# Side-chain changes in a minibinder against 2-iminobutanoate/2-iminopropanoate deaminase

The target is a vertebrate 2-iminobutanoate/2-iminopropanoate deaminase, an enzyme that hydrolyses reactive intermediates of amino acid metabolism. The binding site lies in its loops: an alanine-rich stretch, a second stretch running from a methionine to a glutamine, and a nearby arginine. All structures and effects described here are predicted, and none is measured.

Target sequence: MSAIIRKIIHTAAAPAAIGPYSQAVLVDRTMYISGQLGMDPASGQLAAGVQAQTKQALINIGEILKAAGCGYENVVKATVLMTDINEFNTVNDVYKQFFKSNFPARAAYQVVALPRGGLVEIEAVAVLGPITEAS

Starting binder sequence: GIDLIIFPENGKYVLRLAIDPDEIEEKDREKAYNEIKKLLKKNGKPIVNVDGSMAYFALIGKKDEKELKKFKKVAEKLAKIVKKYLQ

Here is the predicted structure of the unmutated complex.
């Protein structure tokens, strides 16, 4: 039986993982990406408003994907957390700019609060390597 | 944890220190952050974002050899300050 390979993924191009977590953990070909706030990786400042925070959260996910050698097309599951579910259409409008076809499986729901007063947080699961679509 | 790094972004160098506040005893946090800010102010215009869950300190400078040398020296001094306050 082969050993399971675990790799800690990190990049300076996404906000630092300064708490008890990693930006992402790769287990064999499956990568679990920690929830990303709409936070600027250099300054740590949250973008203004849910639309800009959604964009920055997805950019941060993209940088983590890139550090692992993959892209948004490798994402198979996303979870979208919001502090106001009435913003879901606004969040979706941004989300569709990053996921255009063969969408990831998804959960989206409202929470009481997010870290740092964030308005949106997005976590993802990706599968590395070229993906062949079943016919 | 604590993340101290110099990296290029948008044609500039960024020096970033990110601290989990729990790495520093609560009674010492204000003093530690003030020492960090004072050092950074001597070397540029710092960007500071601090709350109960994180502390970010950054300098942004030109992407050239002179700035990189300066940022490396500032990073060494930052590491010494942080080390004084570690639990």

The 87-residue binder faces the site with four strands. Broadly, strand 1 runs beside the target loop spanning His10 to Gly19, strands 2 to 4 meet the target loop from Met39 to Gln45, and strands 3 and 4 also reach target Arg116. Each step makes one change in the binder and is compared with the parent sequence, meaning the best design up to that point.

## Strand 4 and the loop after strand 1

Step 1 introduces p.Ala58Ile, and the modelled interface deteriorates sharply. Binder Ala58, on strand 4, only grazes target Ala42, and with isoleucine there the binder can no longer be placed reliably on the target. A plausible inference is that the branched side chain needs more room than this position offers.

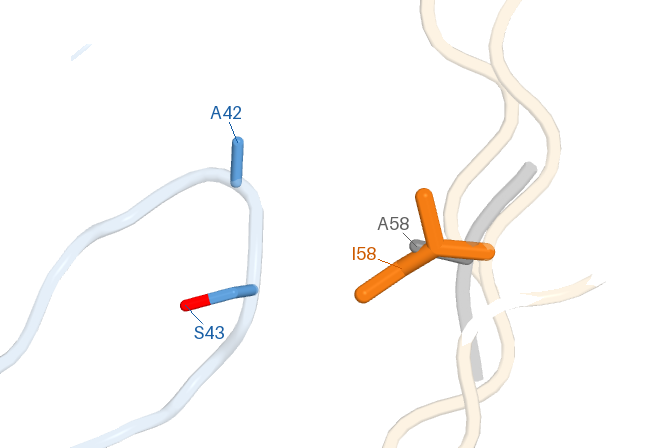
Binder change p.Ala58Ile near target Ala42 and Ser43, with the old side chain in gray, the new one in orange and target residues in blue. Each close-up shows one of several predicted models, with close polar atoms joined by dashes; the text counts only contacts that most of the models share.

In step 2, p.Asn10Lys increases predicted affinity. Position 10 lies in a binder loop, and neither asparagine nor lysine keeps a steady contact with the target, so the contacts do not explain the gain. Lys10 is carried forward in the parent sequence.

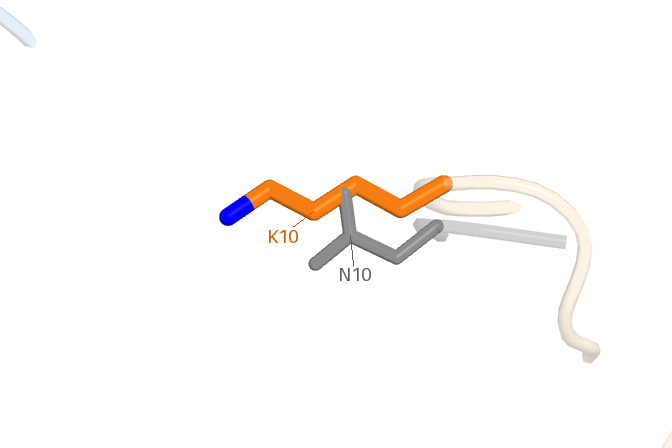
Binder change p.Asn10Lys, with no target residue close enough to be drawn.

Step 3, p.Ala58Phe, is strongly disfavored by the calculation. An aromatic ring replaces the methyl group beside target Ala42, and again no dependable binding arrangement emerges. Isoleucine and phenylalanine differ in shape but are both much larger than alanine, which points to bulk as the shared problem.

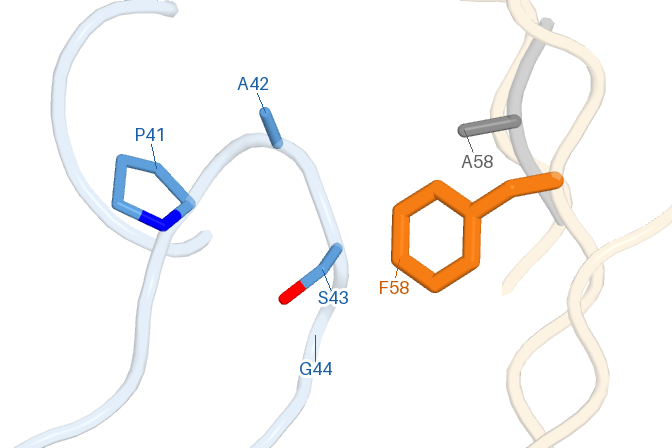
Binder change p.Ala58Phe beside target Pro41, Ala42, Ser43 and Gly44.

## Nonpolar contacts across the sheet and an adjoining loop

With p.Phe7Met in step 4, computed binding goes down. On strand 1, the ring of binder Phe7 rests against target Ala12, whereas methionine lies against target Ala42 instead. The backbone hydrogen bond between binder Gly1 and target Ile18 is also lost. A flexible chain may position this strand less well than the flat phenyl ring does.

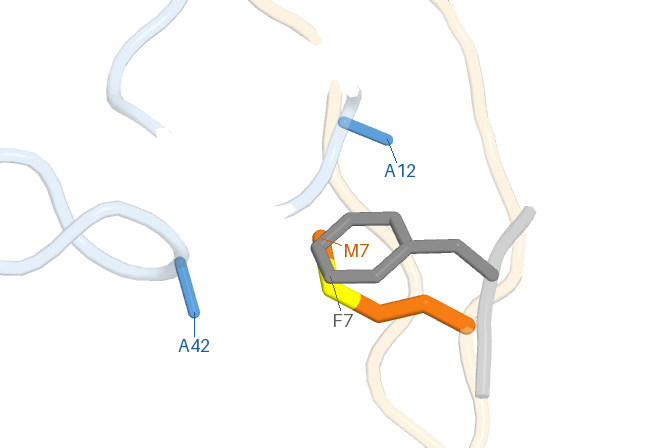
Binder change p.Phe7Met with target Ala12 and Ala42.

Step 5 makes p.Met54Ile, and predicted affinity stays about level. Binder Met54, on strand 4, touches target Met39, Gly44 and Arg116. Isoleucine keeps the Arg116 contact and trades the others for target Ile18. One hydrophobic arrangement appears to compensate for the other, and the parent sequence retains methionine.

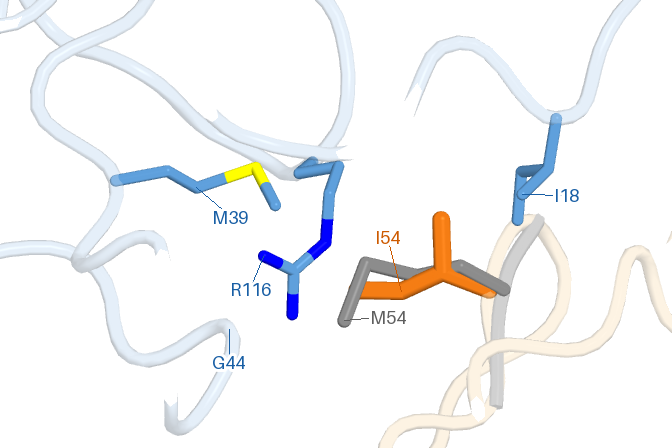
Binder change p.Met54Ile among target Ile18, Met39, Gly44 and Arg116.

In step 6, p.Asp20Arg leaves computed binding essentially unchanged. The aspartate, in a binder loop, lies against target Ile18, and arginine keeps that contact while also reaching target Gly19. Neither forms a salt bridge with the target, which may be why reversing the charge matters so little. The change is not kept.

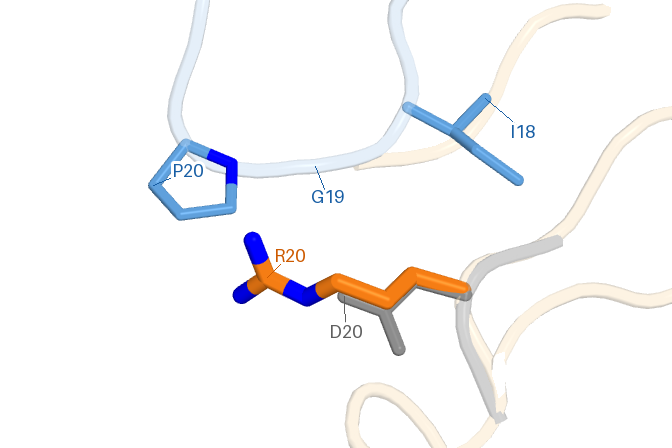
Binder change p.Asp20Arg near target Ile18, Gly19 and Pro20.

Step 7, p.Ile47Met, is computed to be roughly neutral. Both side chains extend from strand 3 to meet target Ser43, so this contact seems not to depend on the branched shape of isoleucine. The parent sequence keeps Ile47.

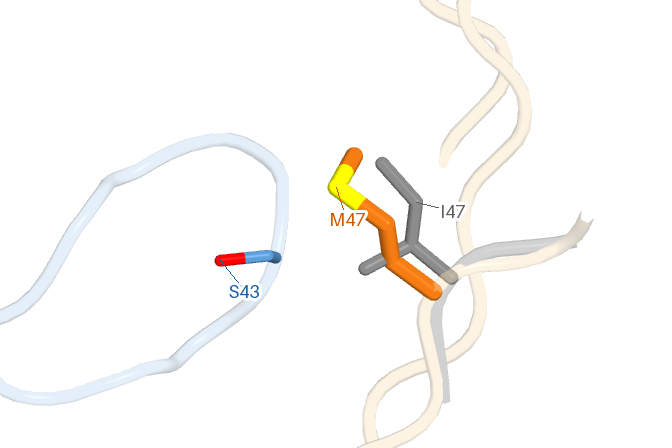
Binder change p.Ile47Met next to target Ser43.

## Polar groups facing the target loops

Step 8 introduces p.Glu9Tyr, and the modelled interface improves greatly. Binder Glu9, on strand 1, makes only glancing contact with target Ala42, and in the starting model its negative charge sits near that of target Asp40. Tyrosine hydrogen-bonds to Asp40 and lies against target Pro41 and Ala42, while binder Arg16 gives up its own contact with Ala42. The gain probably comes from exchanging a poorly placed carboxylate for a residue that offers both a hydrogen-bond donor and a ring to cover nonpolar surface. Tyr9 joins Lys10 in the parent sequence.

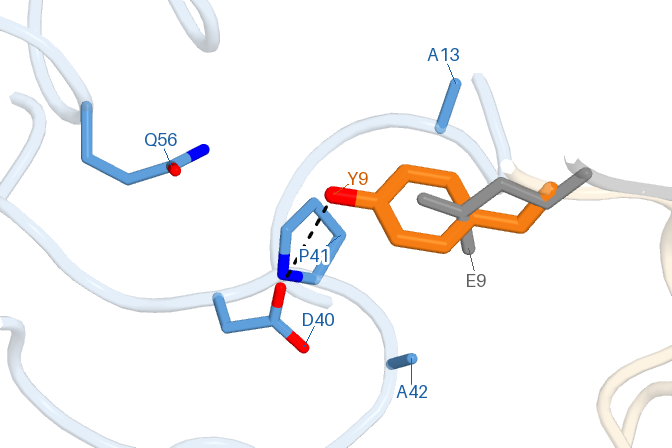
Binder change p.Glu9Tyr with target residues including Asp40, Pro41 and Ala42.

With p.Tyr56Phe in step 9, predicted affinity decreases. Binder Tyr56, on strand 4, links the two main target loops by hydrogen-bonding to the backbone of Ala16 while touching Met39, Ser43 and Gly44. Phenylalanine contacts target Ala42, Ser43 and Gly44 but has no hydroxyl for that bond.

Other contacts shift as well. Binder Gly1 and Asp20 lose their hold on target Ile18, and new contacts, including a hydrogen bond from binder Ser53 to target Arg116, do not make up the difference. The hydroxyl may therefore help set how the whole sheet sits.

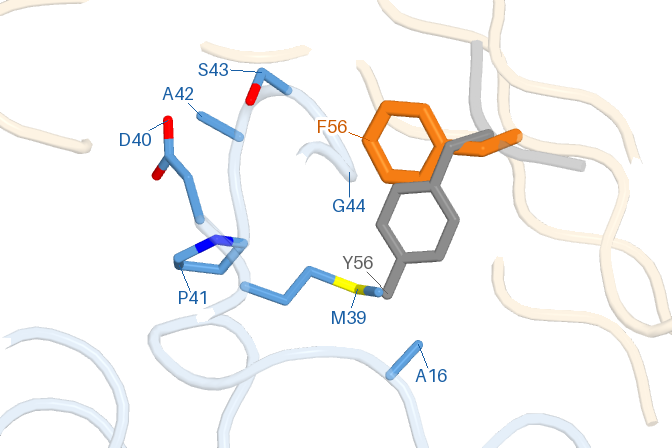
Binder change p.Tyr56Phe with target Ala16 and the target loop from Met39 to Gly44.

Step 10, p.Arg16Glu, is computed to be highly unfavorable. From strand 2, binder Arg16 hydrogen-bonds to the backbone of target Ala12 and Pro41, whereas the glutamate variant yields no trustworthy model of the complex. Backbone carbonyls need hydrogen-bond donors, which arginine supplies at the end of a long chain. A shorter, negatively charged acceptor presumably cannot take over that role.

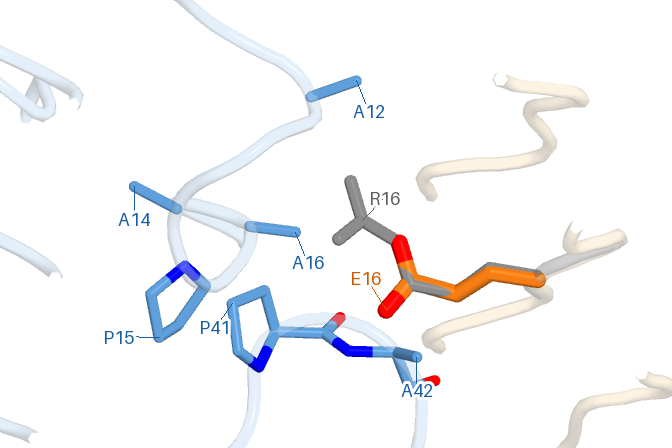
Binder change p.Arg16Glu, with the variant laid onto the pose of the parent sequence, near target Ala12, Ala14, Pro41 and neighboring residues.

In step 11, p.Tyr56Val sends computed binding down steeply. Valine still touches target Ser43 and Gly44, but both the hydrogen bond to target Ala16 and the contact with target Met39 disappear. Binder Gly1 again loses its backbone bond to target Ile18, although binder Met54 gains a contact with that residue. The penalty is larger than with phenylalanine, which suggests that the ring contributes in addition to the hydroxyl.

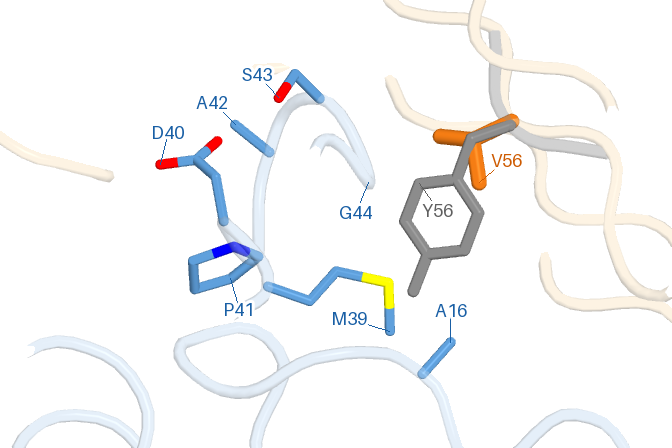
Binder change p.Tyr56Val with target residues including Ala16, Met39, Ser43 and Gly44.

Step 12 makes p.Asp51Ala, and the modelled interface deteriorates. Binder Asp51, on strand 3, forms a salt bridge with target Arg116. Alanine remains in contact with the arginine but offers it no countercharge, and binder Tyr56 also loses contact with target Met39. Loss of the charge pair is the likeliest cause.

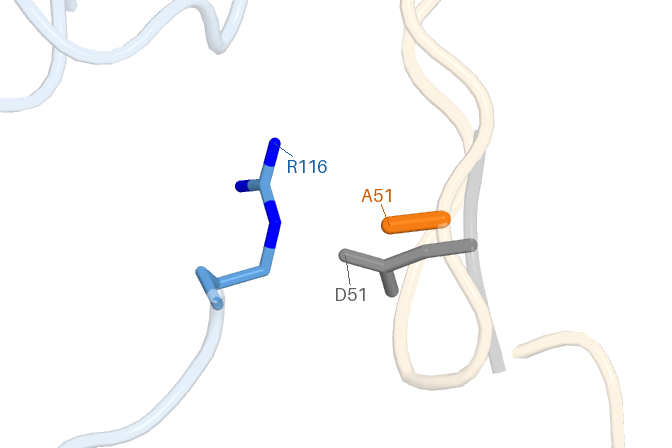
Binder change p.Asp51Ala opposite target Arg116.

## The face of strands 1 and 2

Step 13, p.Tyr9Ala, is disfavored by the calculation. Alanine has no lasting contact with the target, so the hydrogen bond to target Asp40 is gone, along with the ring that covers target Pro41 and Ala42. Binder Phe7 and Arg16 pick up contacts with Ala42 without offsetting the loss. Because alanine is also uncharged, the comparison suggests that the benefit of tyrosine goes beyond removing the original glutamate.

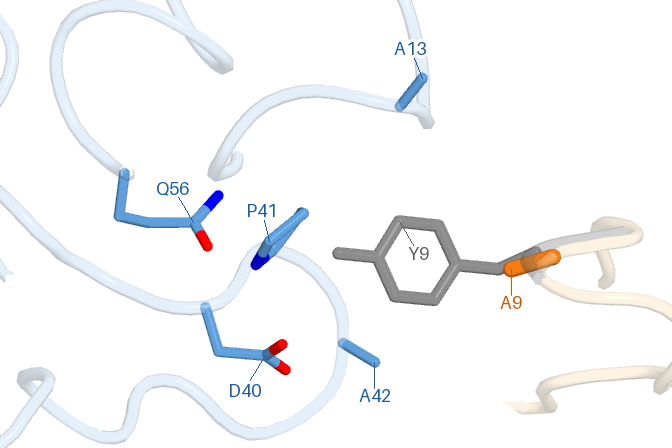
Binder change p.Tyr9Ala near target Ala13, Asp40, Pro41, Ala42 and Gln56.

In step 14, p.Phe7Arg decreases predicted affinity. Arginine keeps the contact with target Ala12 and extends to target Ala13, but these alanines offer no opposite charge. Binder Arg16 meanwhile loses its hydrogen bond to the backbone of target Ala12 and settles against target Ala42. A second arginine so close by may disturb its placement.

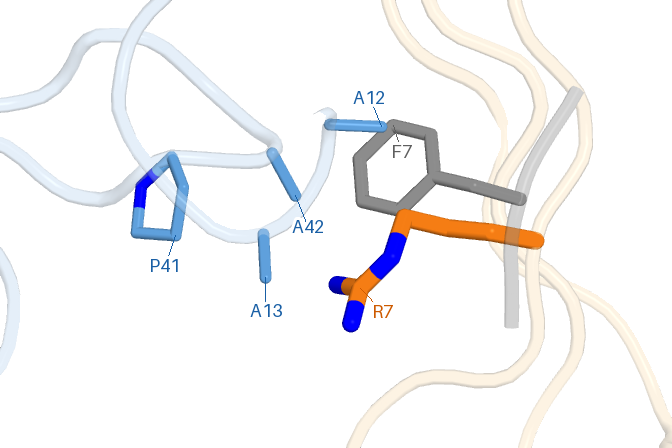
Binder change p.Phe7Arg with target Ala12, Ala13, Pro41 and Ala42.

With p.Arg16Phe in step 15, the modelled interface deteriorates severely. A phenyl ring cannot reproduce the hydrogen bonds from arginine to the backbone of target Ala12 and Pro41, and the position of the binder becomes uncertain. Since a neutral ring and an acid both fare so poorly, the missing donor group is a better common explanation than charge reversal alone.

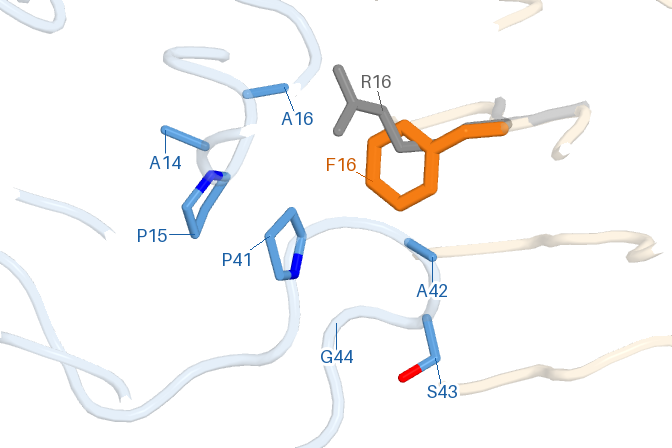
Binder change p.Arg16Phe, with the variant superimposed on the pose of the parent sequence, near target Ala14 to Ala16 and Pro41 to Gly44.

Step 16 introduces p.Phe7Tyr, and computed binding goes down. Tyrosine meets target Ala12 just as phenylalanine does, and binder Arg16 gains a contact with target Ala42, so the contacts give no clear reason for the decline. Taken with the methionine and arginine variants, the result suggests a preference for a ring without a polar substituent. Phe7 stays in the parent sequence.

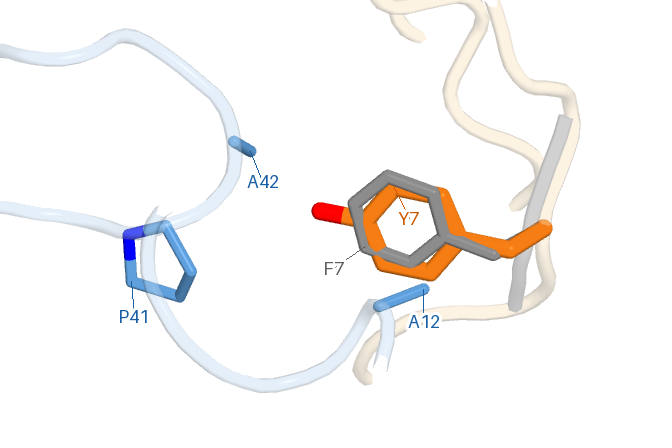
Binder change p.Phe7Tyr beside target Ala12, Pro41 and Ala42.

## Positions opposite target Ser43 and Ala12

In step 17, p.Ile47Gln has no appreciable effect on predicted affinity. Glutamine touches target Ser43 as isoleucine does, and binder Met54 gains a contact with target Ile18. With branched, flexible and polar side chains all performing alike, this strand 3 position appears permissive. The change is not carried forward.

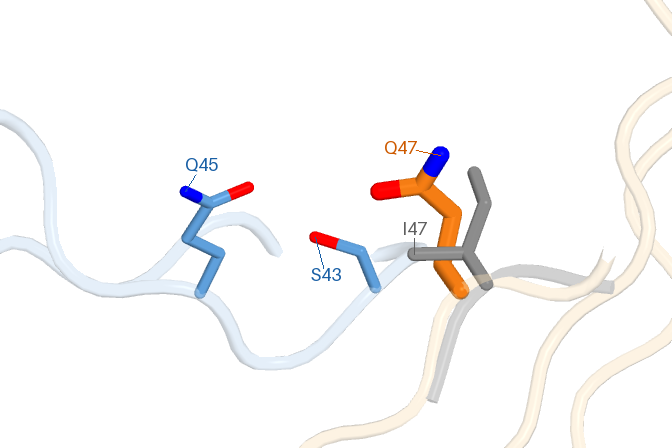
Binder change p.Ile47Gln near target Ser43 and Gln45.

In step 18, p.Ile5Ala is favored by the calculation. On strand 1, both isoleucine and alanine merely brush target Ala12, and the differences arise elsewhere. Binder Phe7 gains contact with target Ala13, and binder Tyr9 now also rests against target Asp40. Binder Asn49 exchanges its packing against target Gly44 and Gln45 for a hydrogen bond to the Gly44 backbone. The smaller side chain may let its neighbors settle more favorably on the loops. Ala5 is kept.

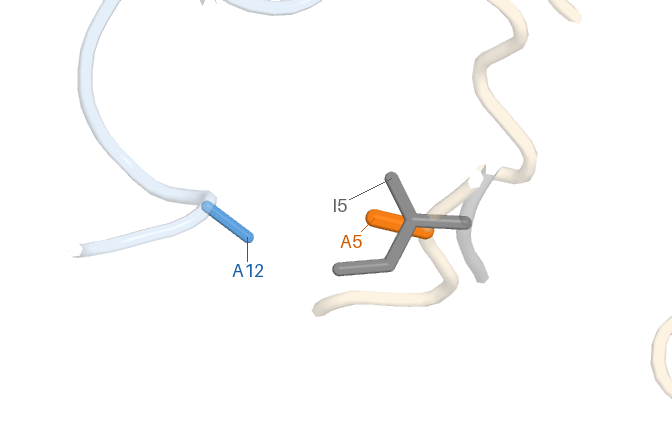
Binder change p.Ile5Ala next to target Ala12.

## The complete interface

The best design of the series combines p.Ile5Ala, p.Glu9Tyr and p.Asn10Lys. Its predicted binding is far better than that of the starting design, and its interface is modelled with confidence.

Final binder sequence: GIDLAIFPYKGKYVLRLAIDPDEIEEKDREKAYNEIKKLLKKNGKPIVNVDGSMAYFALIGKKDEKELKKFKKVAEKLAKIVKKYLQ

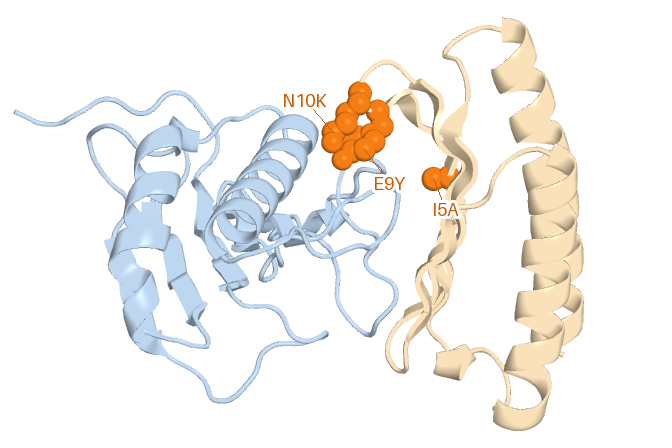
The whole final complex, with the target in pale blue, the binder in pale orange and the side chains that differ from the start as orange spheres.

## What the predictions favor at this site

The target loops are rich in small residues and leave backbone exposed, and the predictions favor binder side chains that hydrogen-bond to that backbone while spanning both loops. In the final model, binder Arg16 bonds to the backbone of target Ala12, Ala14 and Pro41. Binder Tyr56 bonds to the backbone of target Ala16 and covers target Met39, Ala42, Ser43 and Gly44, and both its ring and its hydroxyl appear to count.

Around these anchors, the calculation favors a tyrosine at binder position 9 to engage target Asp40 and Pro41, an aspartate at position 51 to pair with target Arg116, and a phenylalanine at position 7 over the target alanines. Alanine is preferred to the larger residues examined at binder positions 5 and 58. Lysine is preferred to asparagine at position 10, for reasons the contacts do not show. Binder positions 20, 47 and 54 tolerate the replacements tried, with no predicted gain.

The predictions argue most strongly against bulk at binder position 58, loss of the arginine at 16, a small aliphatic residue at 56, and a glutamate at 9 near target Asp40.